Client: The target is a bacterial putative PilT protein-like sequence: MLAFLFKERGYEKILDLLEKAAQTDQVLFIAAPNWAEVRYMVERKVGAGRWSEVQHKLLGLPLEVVPADQPLAELAGEIKAIRKMSLADCFAAALARQKKADLYTGDPEFKSVEKDIKVLWL

The starting antibody Fv, numbered sequentially along each chain, is: VH: EVQLVQSGAEVKKPGSSVKVSCKASGYELIRRGLSWVRQAPGQGLEWMGEIFPNYDIRYYAQKFQGRVTITADESTSTAYMELSSLRSEDTAVYYCARFILFAGEGFLYWGQGTLVTVSS VL: NFMLTQPHSVSESPGKTVTISCTRSSGSIGSSSVQWYQQRPGSAPTTVIYRNSKRPSGVPDRFSGSIDSSSNSASLTISGLKTEDEADYYCQSWDYSMKTAVFGGGTKLTVL

Predicted structure:
Amino acid sequence: MLAFLFKERGYEKILDLLEKAAQTDQVLFIAAPNWAEVRYMVERKVGAGRWSEVQHKLLGLPLEVVPADQPLAELAGEIKAIRKMSLADCFAAALARQKKADLYTGDPEFKSVEKDIKVLWL
Amino acid sequence: EVQLVQSGAEVKKPGSSVKVSCKASGYELIRRGLSWVRQAPGQGLEWMGEIFPNYDIRYYAQKFQGRVTITADESTSTAYMELSSLRSEDTAVYYCARFILFAGEGFLYWGQGTLVTVSS
Amino acid sequence: NFMLTQPHSVSESPGKTVTISCTRSSGSIGSSSVQWYQQRPGSAPTTVIYRNSKRPSGVPDRFSGSIDSSSNSASLTISGLKTEDEADYYCQSWDYSMKTAVFGGGTKLTVL
């Protein structure tokens, strides 16, 4: 199972990644705080009225939005206390630990968690 | 390998209903969307609707709204399309098809088709 | 909503090249991806081009796709024609406002 973090960089690489994950029928996970980032980045780039079209497109993906419940939030807080990472990135790392999944990112902040999580660099 | 295997041909009378099955293998049906497309004899392709089982969401083409019901049974990896109030114009080959990647794109995998003949 | 218009038929000799057009009636051809399906008589459609120009695994590289914004159209090009390429070909795009797949009317390719 794969934890997935959306970053704006490397759109073509992200598309290739999504195609590969879909071919293997693997579940892609995204934490609810990171889903909020997806929405505001989409609305900034293409406007607020286009979000429903993006949501429809994403329905075809084997994608699960994981709630930021107390266990996940405590894991994210533990990482935040030790690492120089944004809180949203800490949720992505916490999700990867909880699901025992690989983390896909191009954000160099995730180098600090490579000991604990297999990071597949974009 | 992704495969979509459909139920066999059916002959129906006008006013009745038909339920066509589509068994998916090589992927988890619950995790991917599926569409239904039909083709009348000698005619082109016509999209009927889609289901996203993990969200329990369905969309139907306006032409079929009220007559078509698309369902999925994850325990058997089988999707169904039911068309009610059949008319002779509903005589067609019915296909299930799976999205390439995104919904609102196109299809990569097609079932073999199910001929439904509506005659008195 | 929009329509996709294809020629009713095209023909060409083995070994030659044919191009099948798919013209969008309103809105930009580039606003959604274009797919191409091959259908032999009595068979289900198979996908030969997706996302304008990509080939699924197993589709020969003599099949190619493109879009042209100036003519608001997509094209399927088949080079080195073989008799087994004789089939109906459909273009398809998505209408996001209507949430529906739009298919072209189909083109019968005859290889003489």
């Amino acid at each position: 199972m794969l934890a997935f973090l959306f970053k704006e960089r490397g759109y073509e690489k992200i598309l290739d990644l999504l195609e590969k994950a879909a071919q293997t029928d693997q579940v892609l996970f995204i934490a609810a705080p990171n889903w909020a980032e997806v929405r505001y980045m989409v609305e900034r780039k293409v406007g607020a009225g286009r979000w429903s079209e993006v949501q429809h497109k994403l329905l075809g993906l084997p994608l699960e939005v994981v709630p930021a419940d107390q266990p996940l939030a405590e894991l994210a807080g533990e990482i935040k206390a030790i690492r120089k990472m944004s809180l949203a990135d800490c949720f992505a790392a916490a999700l990867a630990r909880q699901k025992k999944a690989d983390l896909y990112t191009g954000d160099p902040e995730f180098k600090s968690v490579e000991k604990d999580i297999k990071v597949l660099w974009l | 390998e992704v495969q979509l295997v459909q139920s066999g041909a059916e002959v129906k009378k006008p006013g009745s209903s038909v339920k066509v099955s589509c068994k998916a293998s090589g992927y988890e049906l619950i995790r991917r969307g599926l569409s239904w497309v039909r083709q009348a004899p000698g005619q082109g392709l016509e999209w009927m609707g889609e289901i996203f089982p993990n969200y329990d969401i369905r969309y139907y083409a306006q032409k079929f709204q009220g007559r078509v019901t698309i369902t999925a049974d994850e325990s058997t990896s089988t999707a169904y399309m039911e068309l009610s109030s059949l008319r002779s114009e509903d005589t067609a080959v019915y296909y299930c098809a799976r999205f390439i990647l995104f919904a609102g794109e196109g299809f990569l995998y097609w079932g073999q088709g199910t001929l439904v003949t509506v005659s008195s | 909503n929009f329509m996709l218009t294809q020629p009713h038929s095209v023909s060409e000799s083995p070994g030659k090249t044919v191009t099948i057009s798919c013209t969008r009636s309103s809105g930009s051809i580039g606003s959604s991806s274009v797919q191409w399906y091959q259908q032999r008589p009595g068979s289900a459609p198979t996908t030969v081009i997706y996302r304008n120009s990509k080939r699924p695994s197993g589709v020969p590289d003599r099949f190619s796709g493109s879009i042209d914004s100036s003519s608001n159209s997509a094209s399927l090009t088949i080079s080195g024609l073989k008799t087994e390429d004789e089939a109906d070909y459909y273009c398809q795009s998505w209408d996001y406002s209507m949430k529906t797949a739009v298919f072209g009317g189909g083109t019968k390719l005859t290889v003489l």

Consultant: All structures and binding outcomes here are computed rather than measured.

Client: What happens with heavy Arg31 to Asn and heavy Ala103 to Gly?

Consultant: The pair is predicted to boost binding and becomes the reference. Heavy Arg31 rests against target Val27, whereas Asn hydrogen-bonds to target Asp25 and touches Pro62. Heavy Gly103 keeps the backbone hydrogen bond to target Lys57 but loses alanine's packing there and on His56. The asparagine may outweigh that loss, though neither substitution is tested alone.

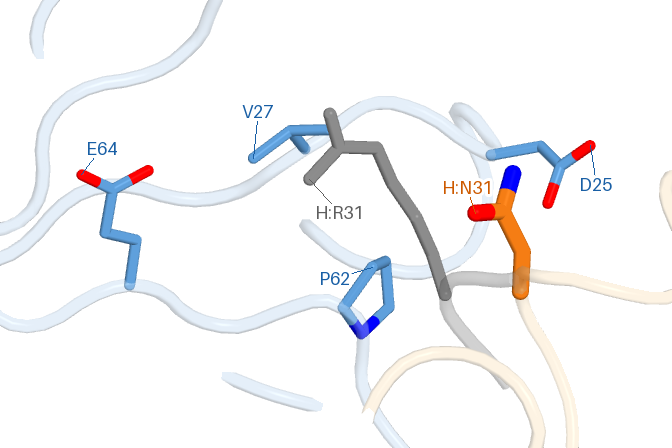
Heavy Arg31 to Asn, with the old side chain gray, the new one orange, and target Asp25, Val27 and Pro62 blue. Each close-up shows one of several predicted models, with close polar atoms joined by dashes; the text goes by what most predictions agree on, which may be fewer bonds.

Client: And heavy Glu50 to Leu, heavy Phe102 to Tyr and light Arg51 to Met?

Consultant: The calculation strongly disfavors them. It yields no reliable pose, so only the old contacts offer clues. Leucine cannot keep heavy Glu50's hydrogen bond to target His56, nor methionine light Arg51's salt bridge to target Glu19. Tyrosine adds a hydroxyl to a ring that lies among target leucines.

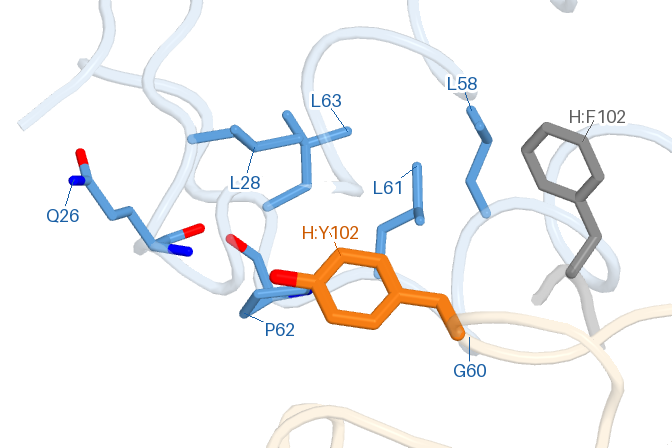
Heavy Phe102 to Tyr, overlaid on the reference pose, with target Leu28, Leu58 and Leu61.

Client: What about heavy Asn54 to Phe with heavy Gly103 to Ala?

Consultant: This variant is favored, and both substitutions carry forward. Heavy position 54 trades a hydrogen bond to the target Leu61 backbone for ring packing on Val27, Pro62 and Leu63, a nonpolar patch that plausibly suits phenylalanine. The restored methyl of heavy Ala103 again meets target His56 and Lys57, so both may contribute.

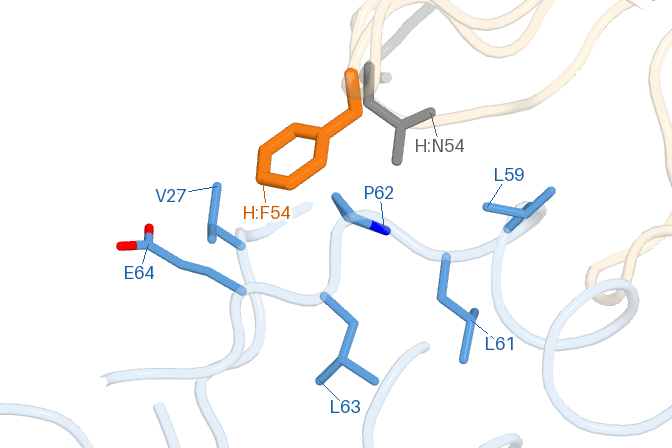
Heavy Asn54 to Phe, with target Val27, Leu61, Pro62 and Leu63.

Client: How do heavy Tyr59 to Val, Leu101 to Asp and Gly104 to Ala fare?

Consultant: They are predicted to diminish binding. Valine falls short of target His56 and Leu59, which the tyrosine covers. Heavy Leu101 lies against target Glu19 and Leu61, while Asp only grazes the surface. Heavy Ala104 adds packing and a backbone hydrogen bond to target Lys57, apparently too little to compensate.

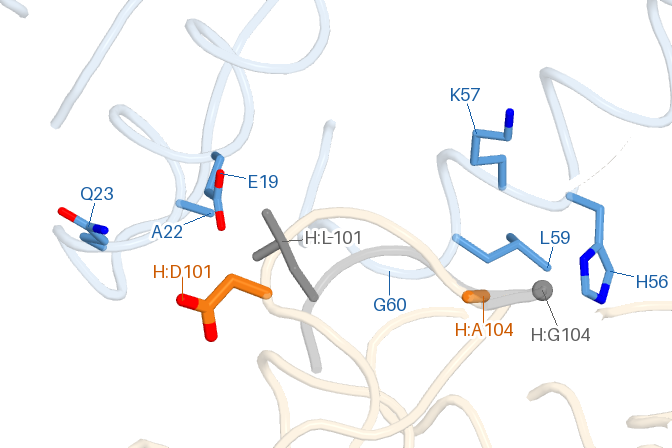
Heavy Leu101 to Asp and Gly104 to Ala, with target Glu19, His56 and Lys57.

Client: Suppose heavy Tyr59 to Val comes with heavy Phe102 to Ile?

Consultant: That is disfavored by the calculation. Valine again gives up the tyrosine's contacts. Heavy Phe102 reaches target Leu15, Leu18, Lys57, Leu58 and Leu61, but Ile retains only Lys57 and Leu61. This hydrophobic cluster seems to call for a broad side chain as well as a nonpolar one.

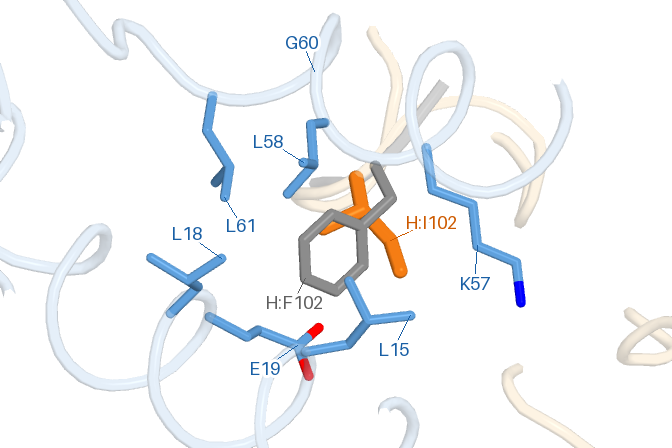
Heavy Phe102 to Ile, with target Leu15, Leu18, Leu58 and Leu61.

Client: And heavy Ile57 to Val with heavy Leu101 to Asp?

Consultant: Predicted binding diminishes. Heavy Ile57 only brushes target Leu59, so valine has little to lose. The aspartate is the likelier cause, since it gives up leucine's contact with target Leu61 and puts a negative charge beside target Glu19.

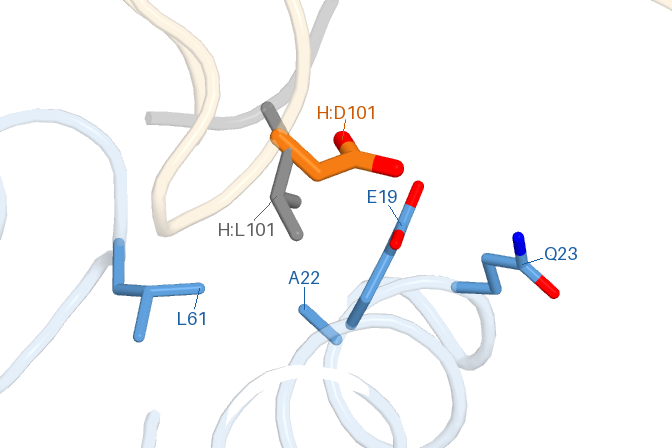
Heavy Leu101 to Asp, with target Glu19, Ala22 and Leu61.

Client: What of heavy Glu28 to Thr, light Met98 to Ala and light Lys99 to Phe?

Consultant: The calculation favors this set, making it the new reference. Heavy Glu28 holds a like charge near target Asp25; Thr replaces that probable repulsion with a side-chain hydrogen bond and keeps the backbone one. Light Phe99 settles against target His56, where lysine makes no lasting contact. Neither residue at light position 98 engages the target.

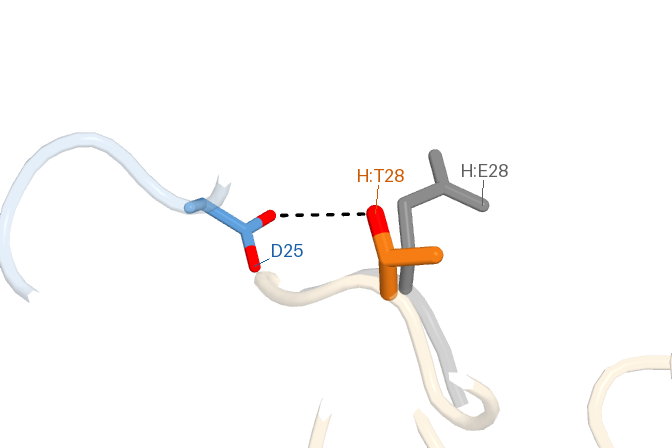
Heavy Glu28 to Thr, with target Asp25.

Client: How about heavy Ala103 to Gly with light Phe99 to Lys?

Consultant: These reversions are predicted to diminish binding. Both remove packing on target His56, and glycine also loses packing on target Lys57, although the backbone bond survives. This suggests that the first variant is favored despite its glycine.

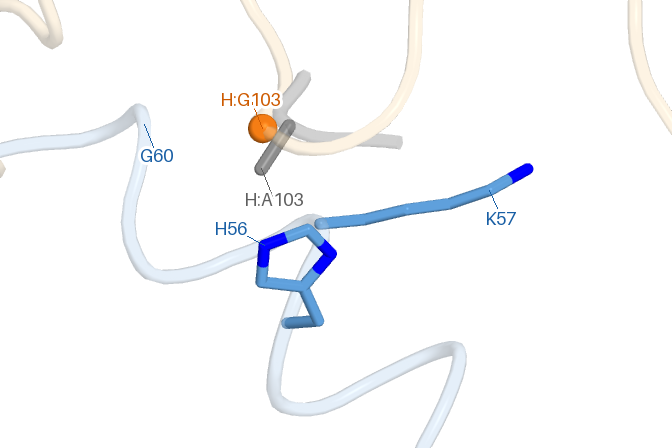
Heavy Ala103 to Gly, with target His56, Lys57 and Gly60.

Client: What do heavy Asn31 to Leu, Gly33 to Leu and Phe52 to Leu do?

Consultant: They are sharply disfavored, and the calculation cannot place the antibody with confidence. In the reference, heavy Asn31 bonds to the target Asp25 backbone, which a leucine side chain cannot do, and heavy Phe52 covers target His56, Leu59 and Gly60. Heavy Gly33 skims target Gly60, so there may be no room for bulk.

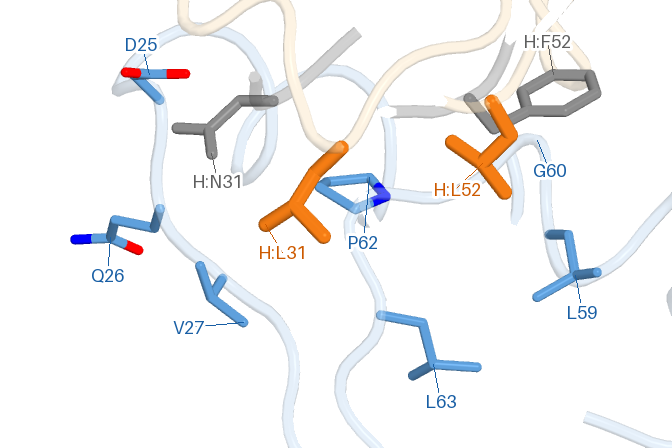
Heavy Asn31 to Leu and Phe52 to Leu, with target Asp25, Leu59, Gly60 and Pro62.

Client: And heavy Glu50 to Lys, heavy Phe52 to Asn and light Phe99 to Arg?

Consultant: Binding is predicted to diminish greatly, with no trustworthy pose to inspect. All three original residues touch target His56, the glutamate by a hydrogen bond and the rings by packing. Removing the rings and adding positive charges probably dismantles the histidine's surroundings.

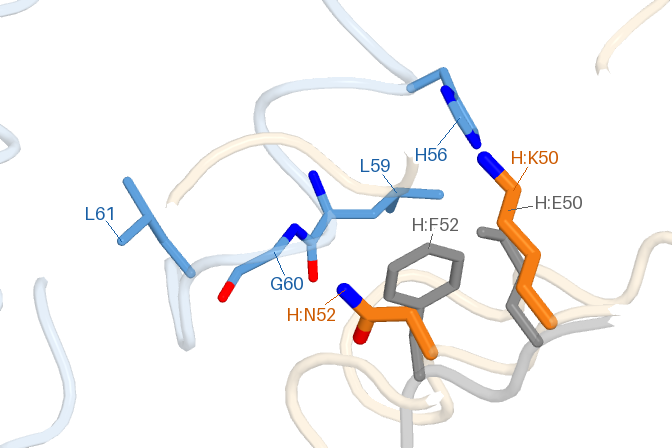
Heavy Phe52 to Asn and Glu50 to Lys, overlaid on the reference pose, with target His56, Leu59 and Gly60.

Client: What follows from heavy Tyr27 to Pro and Phe54 to Asp?

Consultant: The calculation heavily disfavors the pair. Proline loses only a glancing contact with target Asp25. Aspartate, however, abandons the whole target patch under the ring: Val27, Pro62, Leu63 and Glu64. A short acid seems poorly matched to a nonpolar surface edged by another acid, though proline could also disturb its own loop.

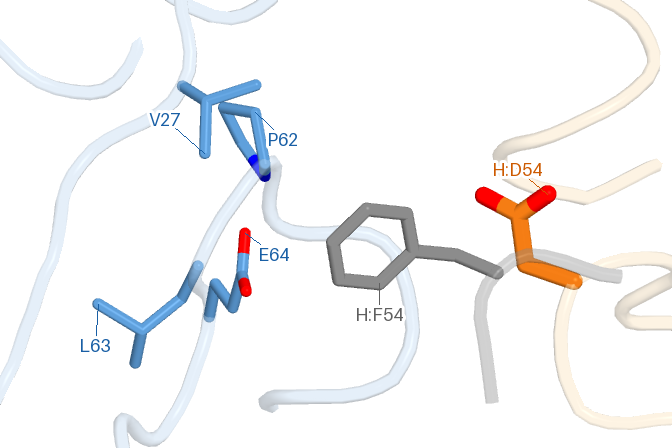
Heavy Phe54 to Asp, with target Val27, Pro62, Leu63 and Glu64.

Client: How about heavy Ala103 to Asn, heavy Gly104 to His and light Tyr96 to Asn?

Consultant: Together they are predicted to diminish binding substantially. Both larger heavy residues touch target His56 and Lys57, but alanine's backbone bond to Lys57 disappears. Light Asn96 loses the tyrosine's packing and hydrogen bonds at target Glu53 and His56. The new contacts appear to be a poor exchange for these.

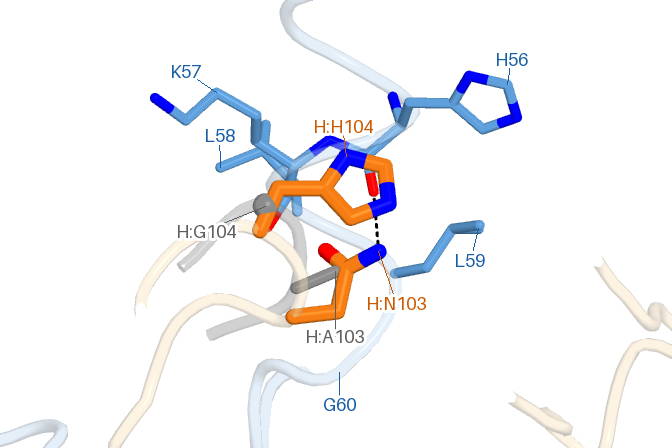
Heavy Ala103 to Asn and Gly104 to His, with target His56 and Lys57.

Client: And heavy Tyr27 to His with heavy Gly104 to Thr?

Consultant: This is strongly disfavored by the calculation. Histidine loses a faint contact with target Asp25, while threonine leans on target His56, which glycine only grazes. Those changes hardly explain so large a drop. Heavy Phe54, Tyr55 and Phe102 each lose some packing, so the branched threonine may unsettle the wider fit.

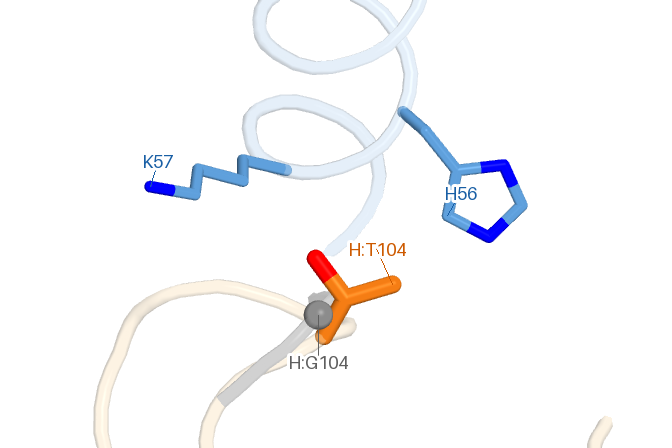
Heavy Gly104 to Thr, with target His56 and Lys57.

Client: What about heavy Tyr27 to Thr, Ile57 to Ser and Ala103 to Tyr?

Consultant: Predicted binding diminishes steeply. Threonine gains a hydrogen bond to target Asp25, and serine loses isoleucine's hold on target Leu59. Heavy Tyr103 keeps alanine's contacts and reaches that leucine, but heavy Glu50 and Phe52 both let go of target His56. The large ring may crowd them out.

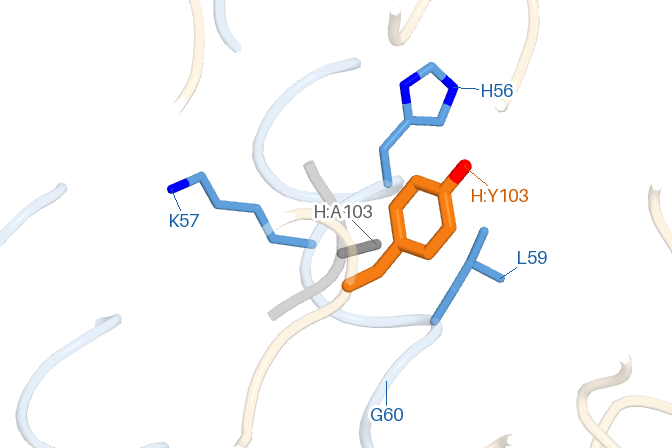
Heavy Ala103 to Tyr, with target His56, Lys57 and Leu59.

Client: How do heavy Phe102 to Thr and light Arg51 to Lys compare?

Consultant: The calculation disfavors them by a wide margin, and the antibody shifts position. Threonine leaves the target's leucine cluster for its Asp16 and Glu19. Lysine preserves arginine's charge but not its salt bridge to target Glu19. Losing both anchors plausibly explains the movement.

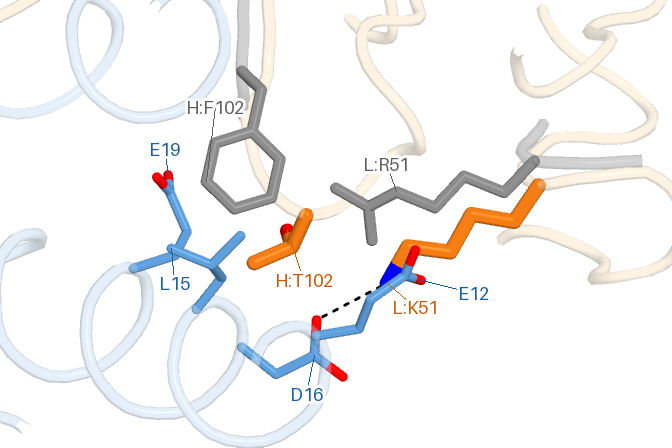
Heavy Phe102 to Thr and light Arg51 to Lys, with the reference overlaid on the new pose beside target Glu12, Leu15, Asp16 and Glu19.

Client: And heavy Arg32 to Lys, heavy Phe52 to Leu and light Tyr96 to Leu?

Consultant: They are predicted to diminish binding severely. Lysine keeps arginine's bond to the target Ala22 backbone but loses the salt bridge to Asp25. Heavy Leu52 retains only target Leu59, and light Leu96 only packing on target Glu53. Neither reaches target His56 as the rings do, and a new salt bridge from heavy Glu105 to target Lys57 seemingly cannot make up the difference.

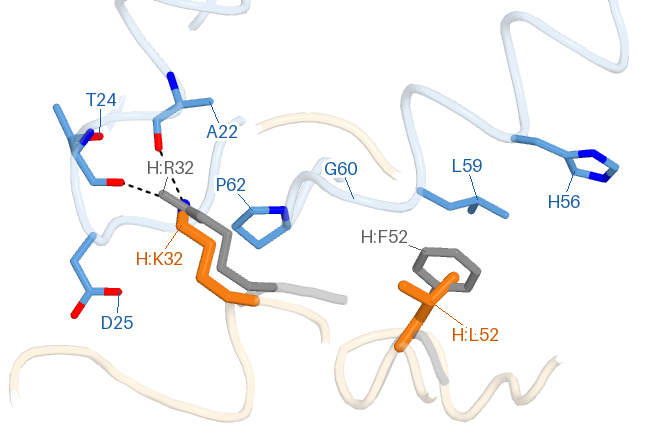
Heavy Arg32 to Lys and Phe52 to Leu, with target Ala22, Asp25, His56 and Leu59.

Client: Which design ranks highest overall?

Consultant: The current reference, which the calculation greatly favors over the start. It carries heavy Glu28 to Thr, Arg31 to Asn and Asn54 to Phe, plus light Met98 to Ala and Lys99 to Phe.

Its sequence is: VH: EVQLVQSGAEVKKPGSSVKVSCKASGYTLINRGLSWVRQAPGQGLEWMGEIFPFYDIRYYAQKFQGRVTITADESTSTAYMELSSLRSEDTAVYYCARFILFAGEGFLYWGQGTLVTVSS VL: NFMLTQPHSVSESPGKTVTISCTRSSGSIGSSSVQWYQQRPGSAPTTVIYRNSKRPSGVPDRFSGSIDSSSNSASLTISGLKTEDEADYYCQSWDYSAFTAVFGGGTKLTVL

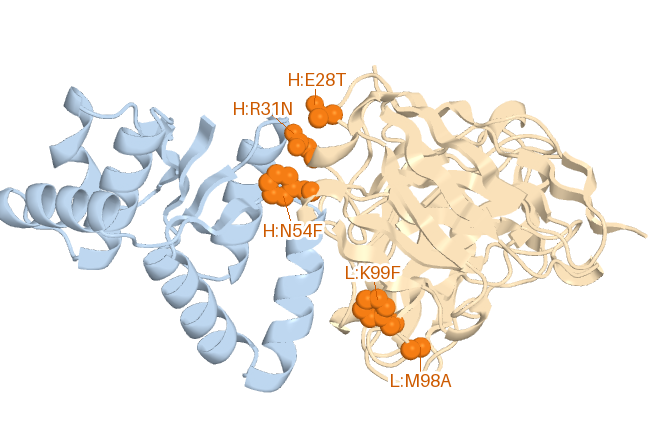
The whole complex, with the target pale blue, the antibody pale orange and side chains that differ from the start as orange spheres.

Client: What does this target want from a binder?

Consultant: The substitutions come in groups, so individual roles are inferred. The predictions favor nonpolar rings on two patches: heavy Phe102 in the target's leucine cluster, supported by heavy Leu101, and heavy Phe54 over target Val27, Pro62 and Leu63. Around target His56 they favor aromatics, namely heavy Phe52 and Tyr59 and light Trp94, Tyr96 and Phe99, plus a hydrogen bond from heavy Glu50.

The target's acids are best met by polar or positive partners: heavy Thr28, Asn31 and Arg32 at target Asp25, and light Arg51 at target Glu19. Small residues, heavy Ala103 and Gly104, suit the close approach to target Lys57. The predictions argue against acids at heavy 28, 54 and 101, added bulk at heavy 33, 103 and 104, and trading the central rings for smaller side chains, even hydrophobic ones.